The target is a YugN-like family protein from Bacillaceae.

Target sequence: MVFKDSGLAGTQKTFAELEKVMKKLGFTRWTWDYDHATYDMRFDDLDNKQTYYLRVRANCIQGRLESPRAVLKLEDPIMGRHILHHGMDYDAEIPQKFVQTAEQVIGTLKEQLEVA

Starting binder: RNKMKKTLKLKIYPEGDVYNLYIILKGTQIEAIFDKSFFSSEEDVKRFARKSVMDVFGFTEEELEEEYNVKIELYQ

Computed backbone of the complex, before any changes:
Amino acid sequence: MVFKDSGLAGTQKTFAELEKVMKKLGFTRWTWDYDHATYDMRFDDLDNKQTYYLRVRANCIQGRLESPRAVLKLEDPIMGRHILHHGMDYDAEIPQKFVQTAEQVIGTLKEQLEVA
Amino acid sequence: RNKMKKTLKLKIYPEGDVYNLYIILKGTQIEAIFDKSFFSSEEDVKRFARKSVMDVFGFTEEELEEEYNVKIELYQ
Repeated sequence: MVFKDSGLAGTQKTFAELEKVMKKLGFTRWTWDYDHATYDMRFDDLDNKQTYYLRVRANCIQGRLESPRAVLKLEDPIMGRHILHHGMDYDAEIPQKFVQTAEQVIGTLKEQLEVA
Repeated sequence: RNKMKKTLKLKIYPEGDVYNLYIILKGTQIEAIFDKSFFSSEEDVKRFARKSVMDVFGFTEEELEEEYNVKIELYQ
């Protein structure tokens, strides 16, 4: 699922600015290379034993990671269901309670990036 | 009064240089991870955890106090 109307896509921040906000909101960062950062928040449905991730991707458009002055451009947030062995199913139906919670988190993220 | 307050558990686990915060409401668990360097005291950690649940679920302070039985545990 893609949150297409998030207002985040195309937002540009330095790595220092973005990292500060994302860490303050409790996201975990994955950085595999000098050009991409992935921020995840884990959502567990304990009754059905299903795991979902809210994921915010950022692409380095100037400099390189993890330089605090690197400039990153955000994509729209996505949510997928975790599948065995490192997989994400972005076509899986997302429980409405998680969609609503993700939209709340995204709204907070947008507000805090605007003041960063 | 409304005797059926919902239970909201905030479980905080130290793990190396971070705290893992588990926000548990009914059959839902959300994990948030924070650097220990953000906090100066145990009270600061617990206060921040409570604020995080308001940010994640969008609760007002009044809703949290009136509708929920909030249990905050910091583990060692």

All structures and binding outcomes here are computed, and none has been measured.

## Mutant 1: positions 30, 31 and 38

We begin with I to V at position 30, E to A at 31 and F to Y at 38. The predicted verdict is a large loss. On the binder's third strand, V30 still meets target M41 and F43, while A31 keeps the backbone hydrogen bond to target R42 and now rests against it. In the loop, Y38 only grazes target K23, where F38 lay against it. These modest shifts neither explain so large a drop nor single out a mutation.

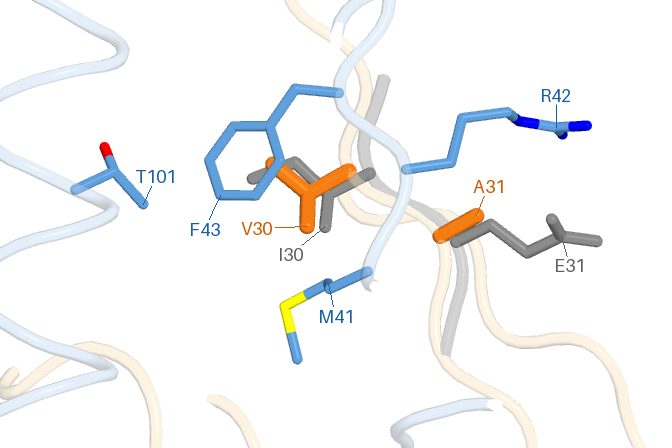
I to V at 30 and E to A at 31 beside target M41, R42, F43 and T101, with old side chains gray, new ones orange and target residues blue. In every panel, a dashed line is a polar contact in that particular model; a bond that most other predictions lack is treated as absent in the text.

## Mutant 2: positions 35, 55 and 58

Swapping in D to E at position 35, D to Y at 55 and G to T at 58 is expected to leave a far weaker binder. In the incumbent, still the starting design, D35 forms a salt bridge with target K23, helix residue D55 brushes target Q104 and T108, and loop residue G58 skims Q104. The mutant cannot be placed reliably on the target, and any of the three could be responsible.

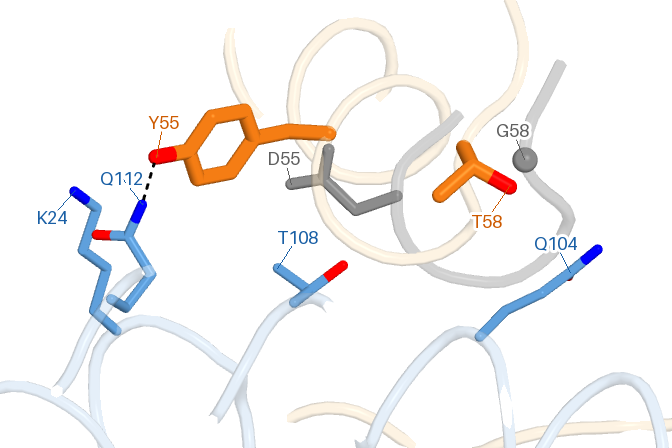
D to Y at 55 and G to T at 58, with target K24, Q104, T108 and Q112.

## Mutant 3: position 55

If D to L at position 55 is made, predicted binding is poorer. Where aspartate made only glancing contact, leucine settles against target L25 and T108, with a hydrogen bond to T108 involving backbone. A greasy side chain beside L25 looks sensible, so the contacts do not account for the loss.

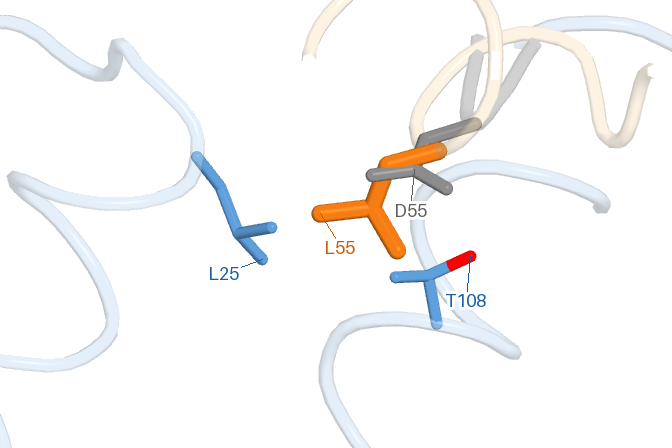
D to L at 55, with target L25 and T108.

## Mutant 4: positions 29, 33 and 38

The mutant with Q to E at position 29, I to L at 33 and F to L at 38 is predicted to bind far less tightly than the incumbent. Binder Q29 pairs its backbone with target D44, makes a further hydrogen bond to it and leans on target L46. Glutamate would bring a negative charge beside D44, which may be unfavorable. But no dependable complex emerges, and the other two mutations could also contribute.

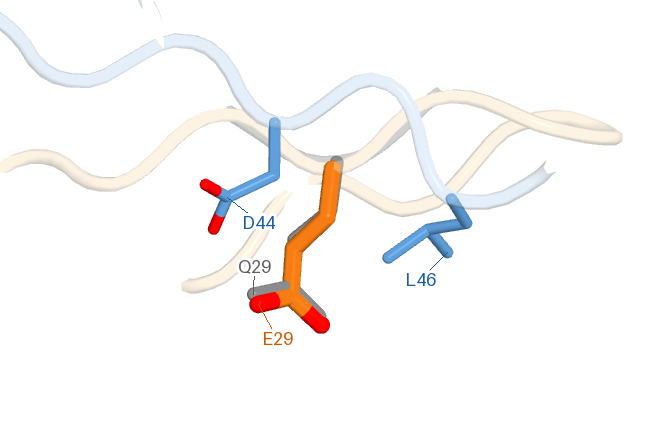
Q to E at 29, with target D44 and L46.

## Mutant 5: position 58

In this binder, G to T at position 58 sharply reduces predicted binding. G58 hardly reaches target Q104, yet replacing it leaves no credible binding mode. Glycine takes little room and allows backbone angles that other residues resist, and this loop may need either property. This mutation alone could account for mutant 2.

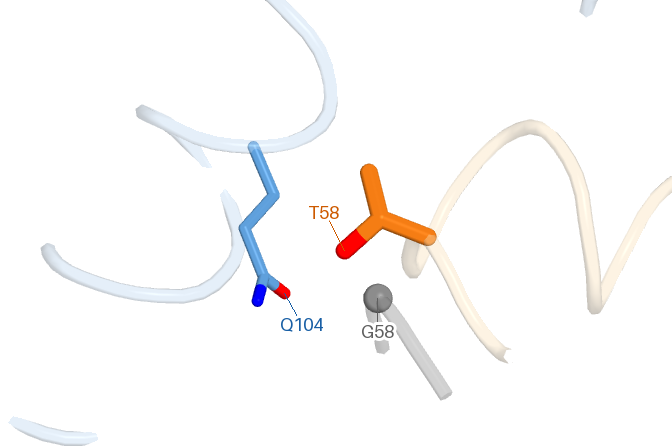
G to T at 58, with target Q104.

## Mutant 6: positions 29, 30 and 55

Next come Q to R at position 29, I to A at 30 and D to L at 55. The computed verdict is a large loss, with the binder's placement uncertain. Alanine would remove most of the hydrophobic surface that I30 offers target M41 and F43. That is a plausible cause, but L55 is already unfavorable alone, and the share of R29 is unknown.

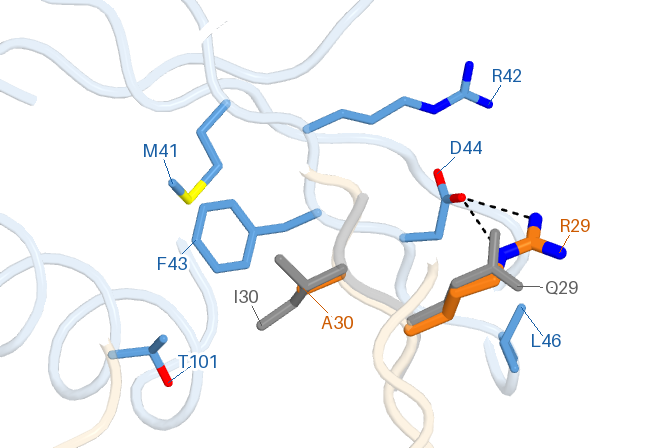
Q to R at 29 and I to A at 30, with target M41, R42, F43, D44, L46 and T101.

## Mutant 7: position 33

Swapping in I to L at position 33 should leave a weaker binder, by prediction. The backbone hydrogen bond to target G26 survives, so the contacts show no cause. Isoleucine branches at its beta carbon and favors strand geometry more than leucine does, so it may hold this stretch in better shape for pairing.

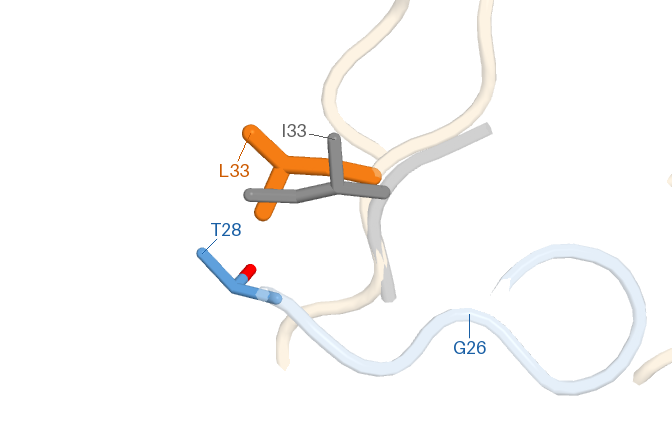
I to L at 33, with target G26 and T28.

## Mutant 8: positions 28, 52 and 57

With T to S at position 28, S to M at 52 and F to Y at 57, binding is expected to be poorer. Binder S28 retains the hydrogen bond to target K97 and the contact with F98. On the helix, M52 newly reaches target L25, and Y57 sits against target T101, which F57 only brushed. Nothing obvious is lost at the interface, and the cause stays unresolved.

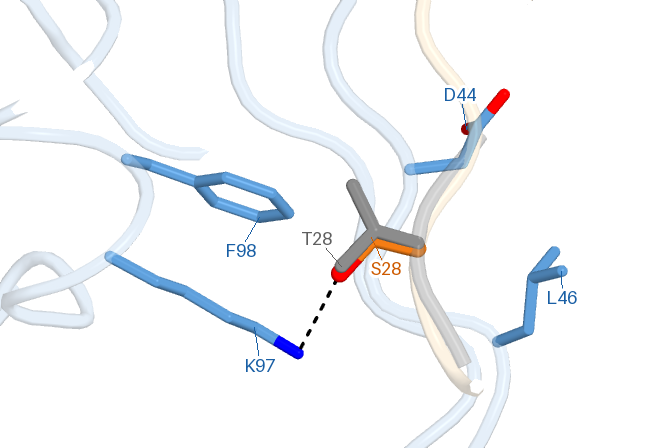
T to S at binder position 28, with target D44, L46, K97 and F98.

## Mutant 9: position 34

The mutant with F to R at position 34 is predicted to bind much less tightly than the incumbent. The F34 ring covers target K24, L25 and G26, where a helix runs into a loop. Arginine trades that flat, nonpolar face for a flexible positive charge near the target's lysines. Either effect could explain why the model finds no convincing complex.

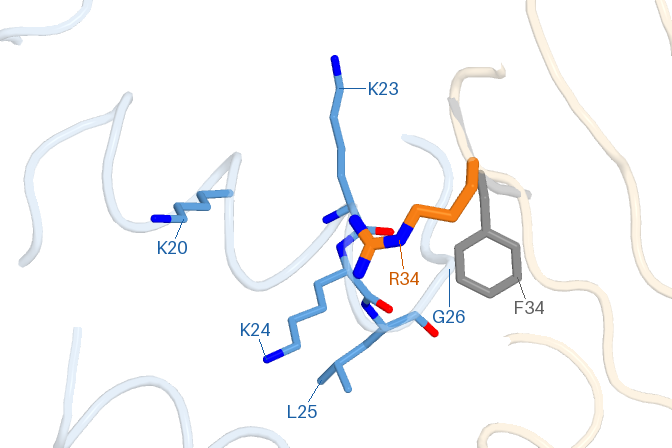
F to R at 34, laid onto the earlier design's pose, with target K20, K23, K24, L25 and G26.

## Mutant 10: positions 24, 29 and 38

Together, I to L at position 24, Q to R at 29 and F to E at 38 leave predicted binding about the same. R29 keeps the backbone pairing and forms a salt bridge with target D44, but it also lies near the like charge of target R42. Binder L24 just reaches target L46, E38 gives up the contact with target K23, and binder F34 slips off target L25. Gains and losses may cancel, and the incumbent stays.

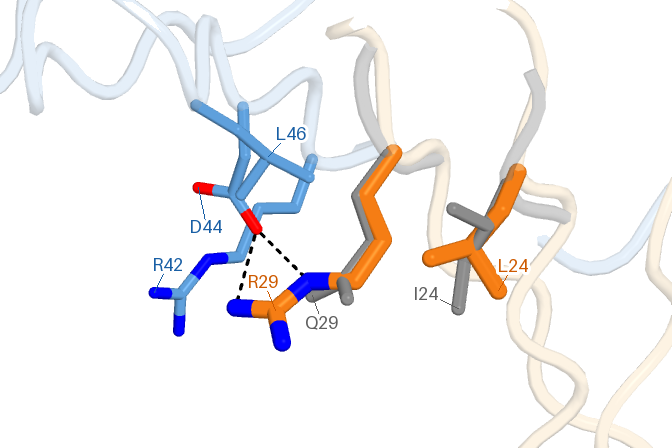
Q to R at 29 and I to L at 24, with target R42, D44 and L46.

## Mutant 11: position 58

For G to H at position 58, the predicted verdict is a large loss. Histidine adds hydrogen bonds to target T108 and the backbone of Q104, where glycine made almost no contact. With threonine also faring badly, the likely reading is that a side chain here costs more in loop geometry or crowding than new bonds repay.

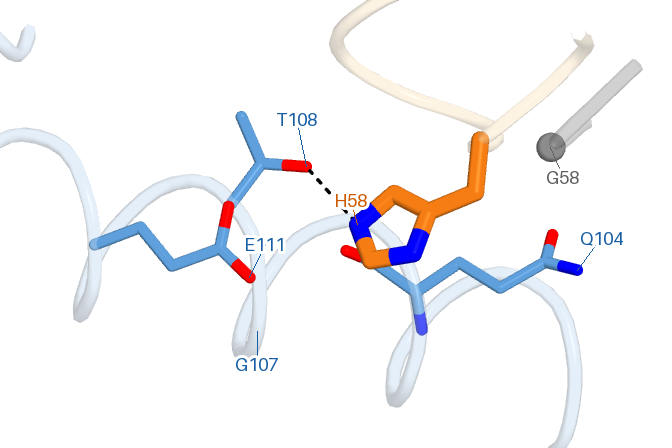
G to H at 58, with target Q104, G107, T108 and E111.

## Mutant 12: position 30

Swapping in I to L at position 30 is expected to leave a far weaker binder. I30 nestles against M41 and F43 on the target's strand, whereas the leucine mutant has no trustworthy docked position. The two side chains are equal in size and similarly hydrophobic, so shape probably matters. The losses in mutants carrying valine or alanine here are consistent with a close fit.

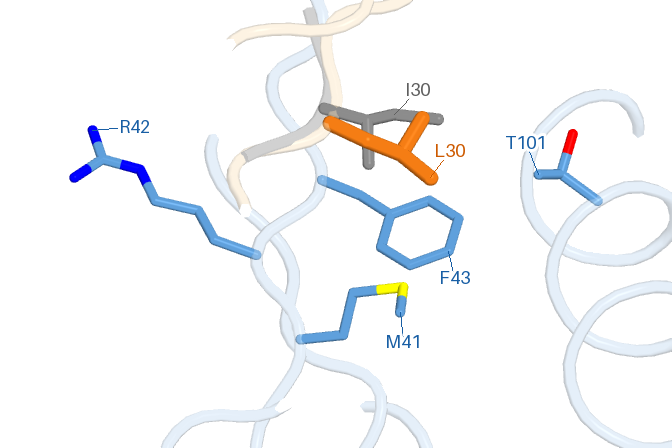
I to L at 30, with target M41, R42, F43 and T101.

## Mutant 13: positions 33, 34 and 38

If I to N at position 33, F to M at 34 and F to Y at 38 are made, predicted binding is much poorer. No reliable pose remains to inspect. Asparagine is a poor strand former at the position that pairs with target G26, and methionine removes the ring lying over target K24 to G26. Both are suspects, though neither can be separated from Y38.

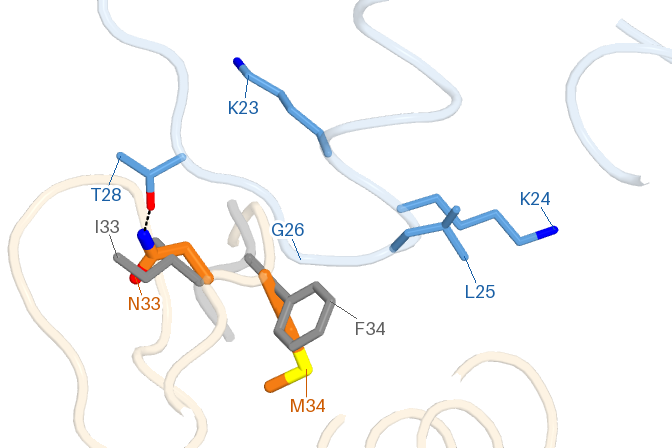
I to N at 33 and F to M at 34, with target K23, K24, L25, G26 and T28.

## Mutant 14: position 38

The mutant with F to M at position 38 is predicted to bind more tightly than the incumbent, and replaces it. F38 lay against target K23, while M38 only brushes target K24. A flexible side chain may sit more comfortably in this loop, but the contacts themselves do not explain the gain.

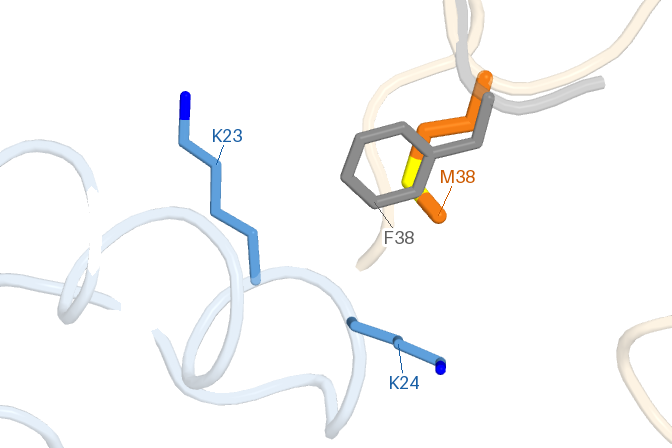
F to M at 38, with target K23 and K24.

## Mutant 15: positions 38, 57 and 58

In the new incumbent, M to A at position 38, F to I at 57 and G to F at 58 greatly reduce predicted binding. The incumbent's F57 now rests on target T101 and V105, but the mutant cannot be docked with confidence. Given the other substitutions at 58, losing glycine is the leading suspect, although the changes at 38 and 57 may add to it.

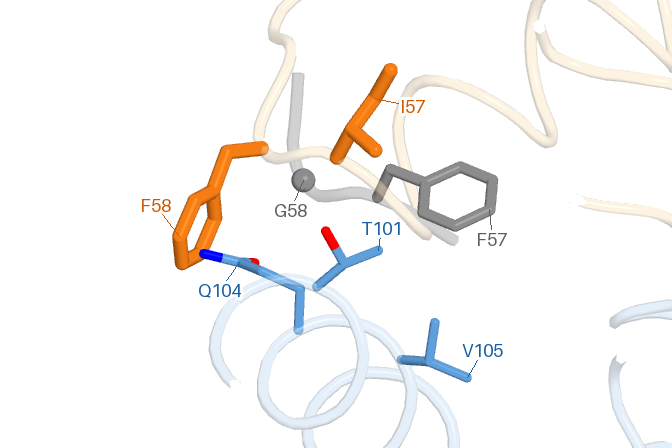
G to F at 58 and F to I at 57, laid onto the earlier design's pose, with target T101, Q104 and V105.

## Mutant 16: position 31

For E to D at position 31, the computed verdict is a large loss. D31 keeps the backbone bond to target R42 and gains a salt bridge with it, but brings its charge close to target D44. Meanwhile binder Q29 loses a hydrogen bond to D44, and binder F34 loses target L25. Repulsion and aspartate's weak preference for strands may unsettle the pairing enough to outweigh the salt bridge.

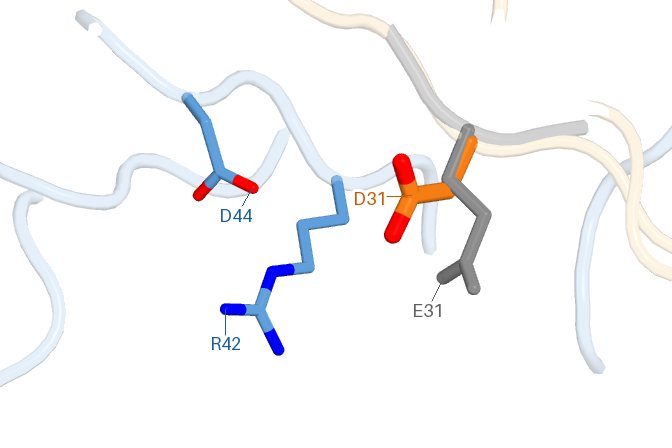
E to D at 31, with target R42 and D44.

## Mutant 17: position 48

Swapping in F to H at position 48 gives a predicted stronger binder, which becomes the incumbent, now carrying M38 and H48. Phenylalanine on this helix scarcely met target K24. Histidine lies against it and hydrogen bonds to its backbone, plausibly to a carbonyl left free at the end of the target helix. Binder D55 also closes onto target L25 and T108, while F57 loses target V105, suggesting that the binder's helix settles a little differently.

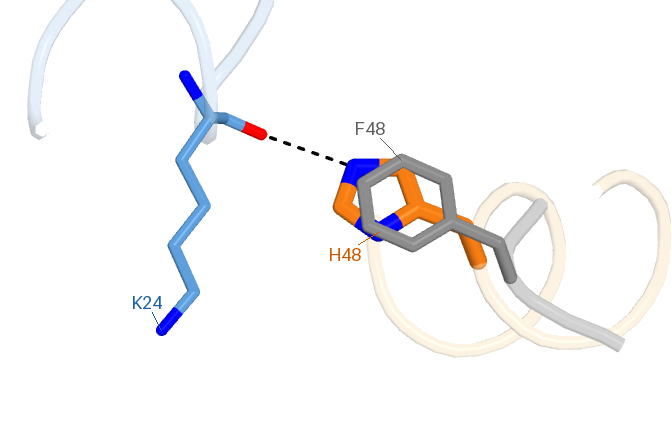
F to H at 48, with target K24.

## Mutant 18: positions 33, 55 and 57

With I to V at position 33, D to Y at 55 and F to Y at 57, binding is expected to be better, and this mutant takes over. V33 preserves beta branching and the backbone bond to target G26. Y55 keeps the contacts with target L25 and T108, including the hydrogen bond, and extends to K24, whose long side chain suits an aromatic neighbor. Y57 stays on target T101. The added reach of Y55 is an attractive explanation, but none of these mutations is tested alone.

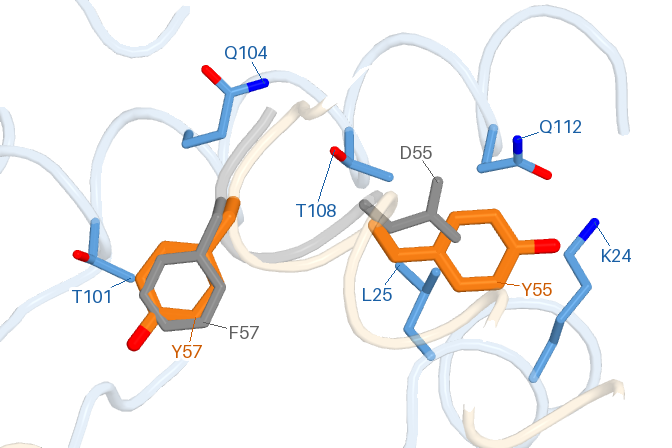
D to Y at 55 and F to Y at 57, with target K24, L25, T101, Q104, T108 and Q112.

## What the target asks of a binder

The best design is mutant 18, carrying V33, M38, H48, Y55 and Y57. It is predicted to bind far better than the start, with a confidently modelled interface.

Final binder: RNKMKKTLKLKIYPEGDVYNLYIILKGTQIEAVFDKSMFSSEEDVKRHARKSVMYVYGFTEEELEEEYNVKIELYQ

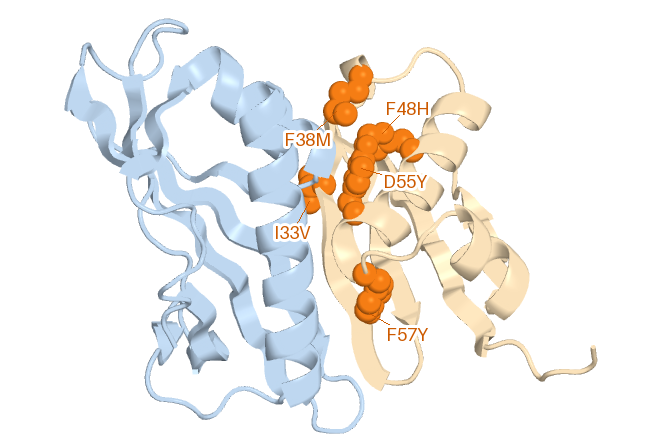
The whole final complex, with the target pale blue, the binder pale orange and side chains that differ from the start as orange spheres.

The predictions favor a binder strand whose backbone pairs with the target: G27 with target L46, Q29 with D44, E31 with R42 and V33 with G26. Along it, they favor isoleucine at 30 against target M41 and F43, glutamate over aspartate at 31, a beta-branched residue at 33 and phenylalanine at 34 over target L25 and G26. Polar contacts complete the strand, with binder T28 bonding to target K97, Q29 to D44 and D35 to K23, though none of these positions is varied alone.

The gains come from mutants that alter the loop and helix beside this strand. Methionine is favored at 38, where it lies against target K23 in the final model, and histidine at 48, bonding to the backbone of target K24. Tyrosines at 55 and 57, supported only in combination with V33, cover target K24, L25, T108 and T101, while binder V56 holds its contact with target V105.

The predictions argue for keeping glycine at 58 and against leucine at 30, 33 or 55, aspartate at 31 and arginine at 34. An extra hydrogen bond or salt bridge is not enough to recommend a mutation, since H58 and D31 each add such contacts and both are predicted to bind far worse.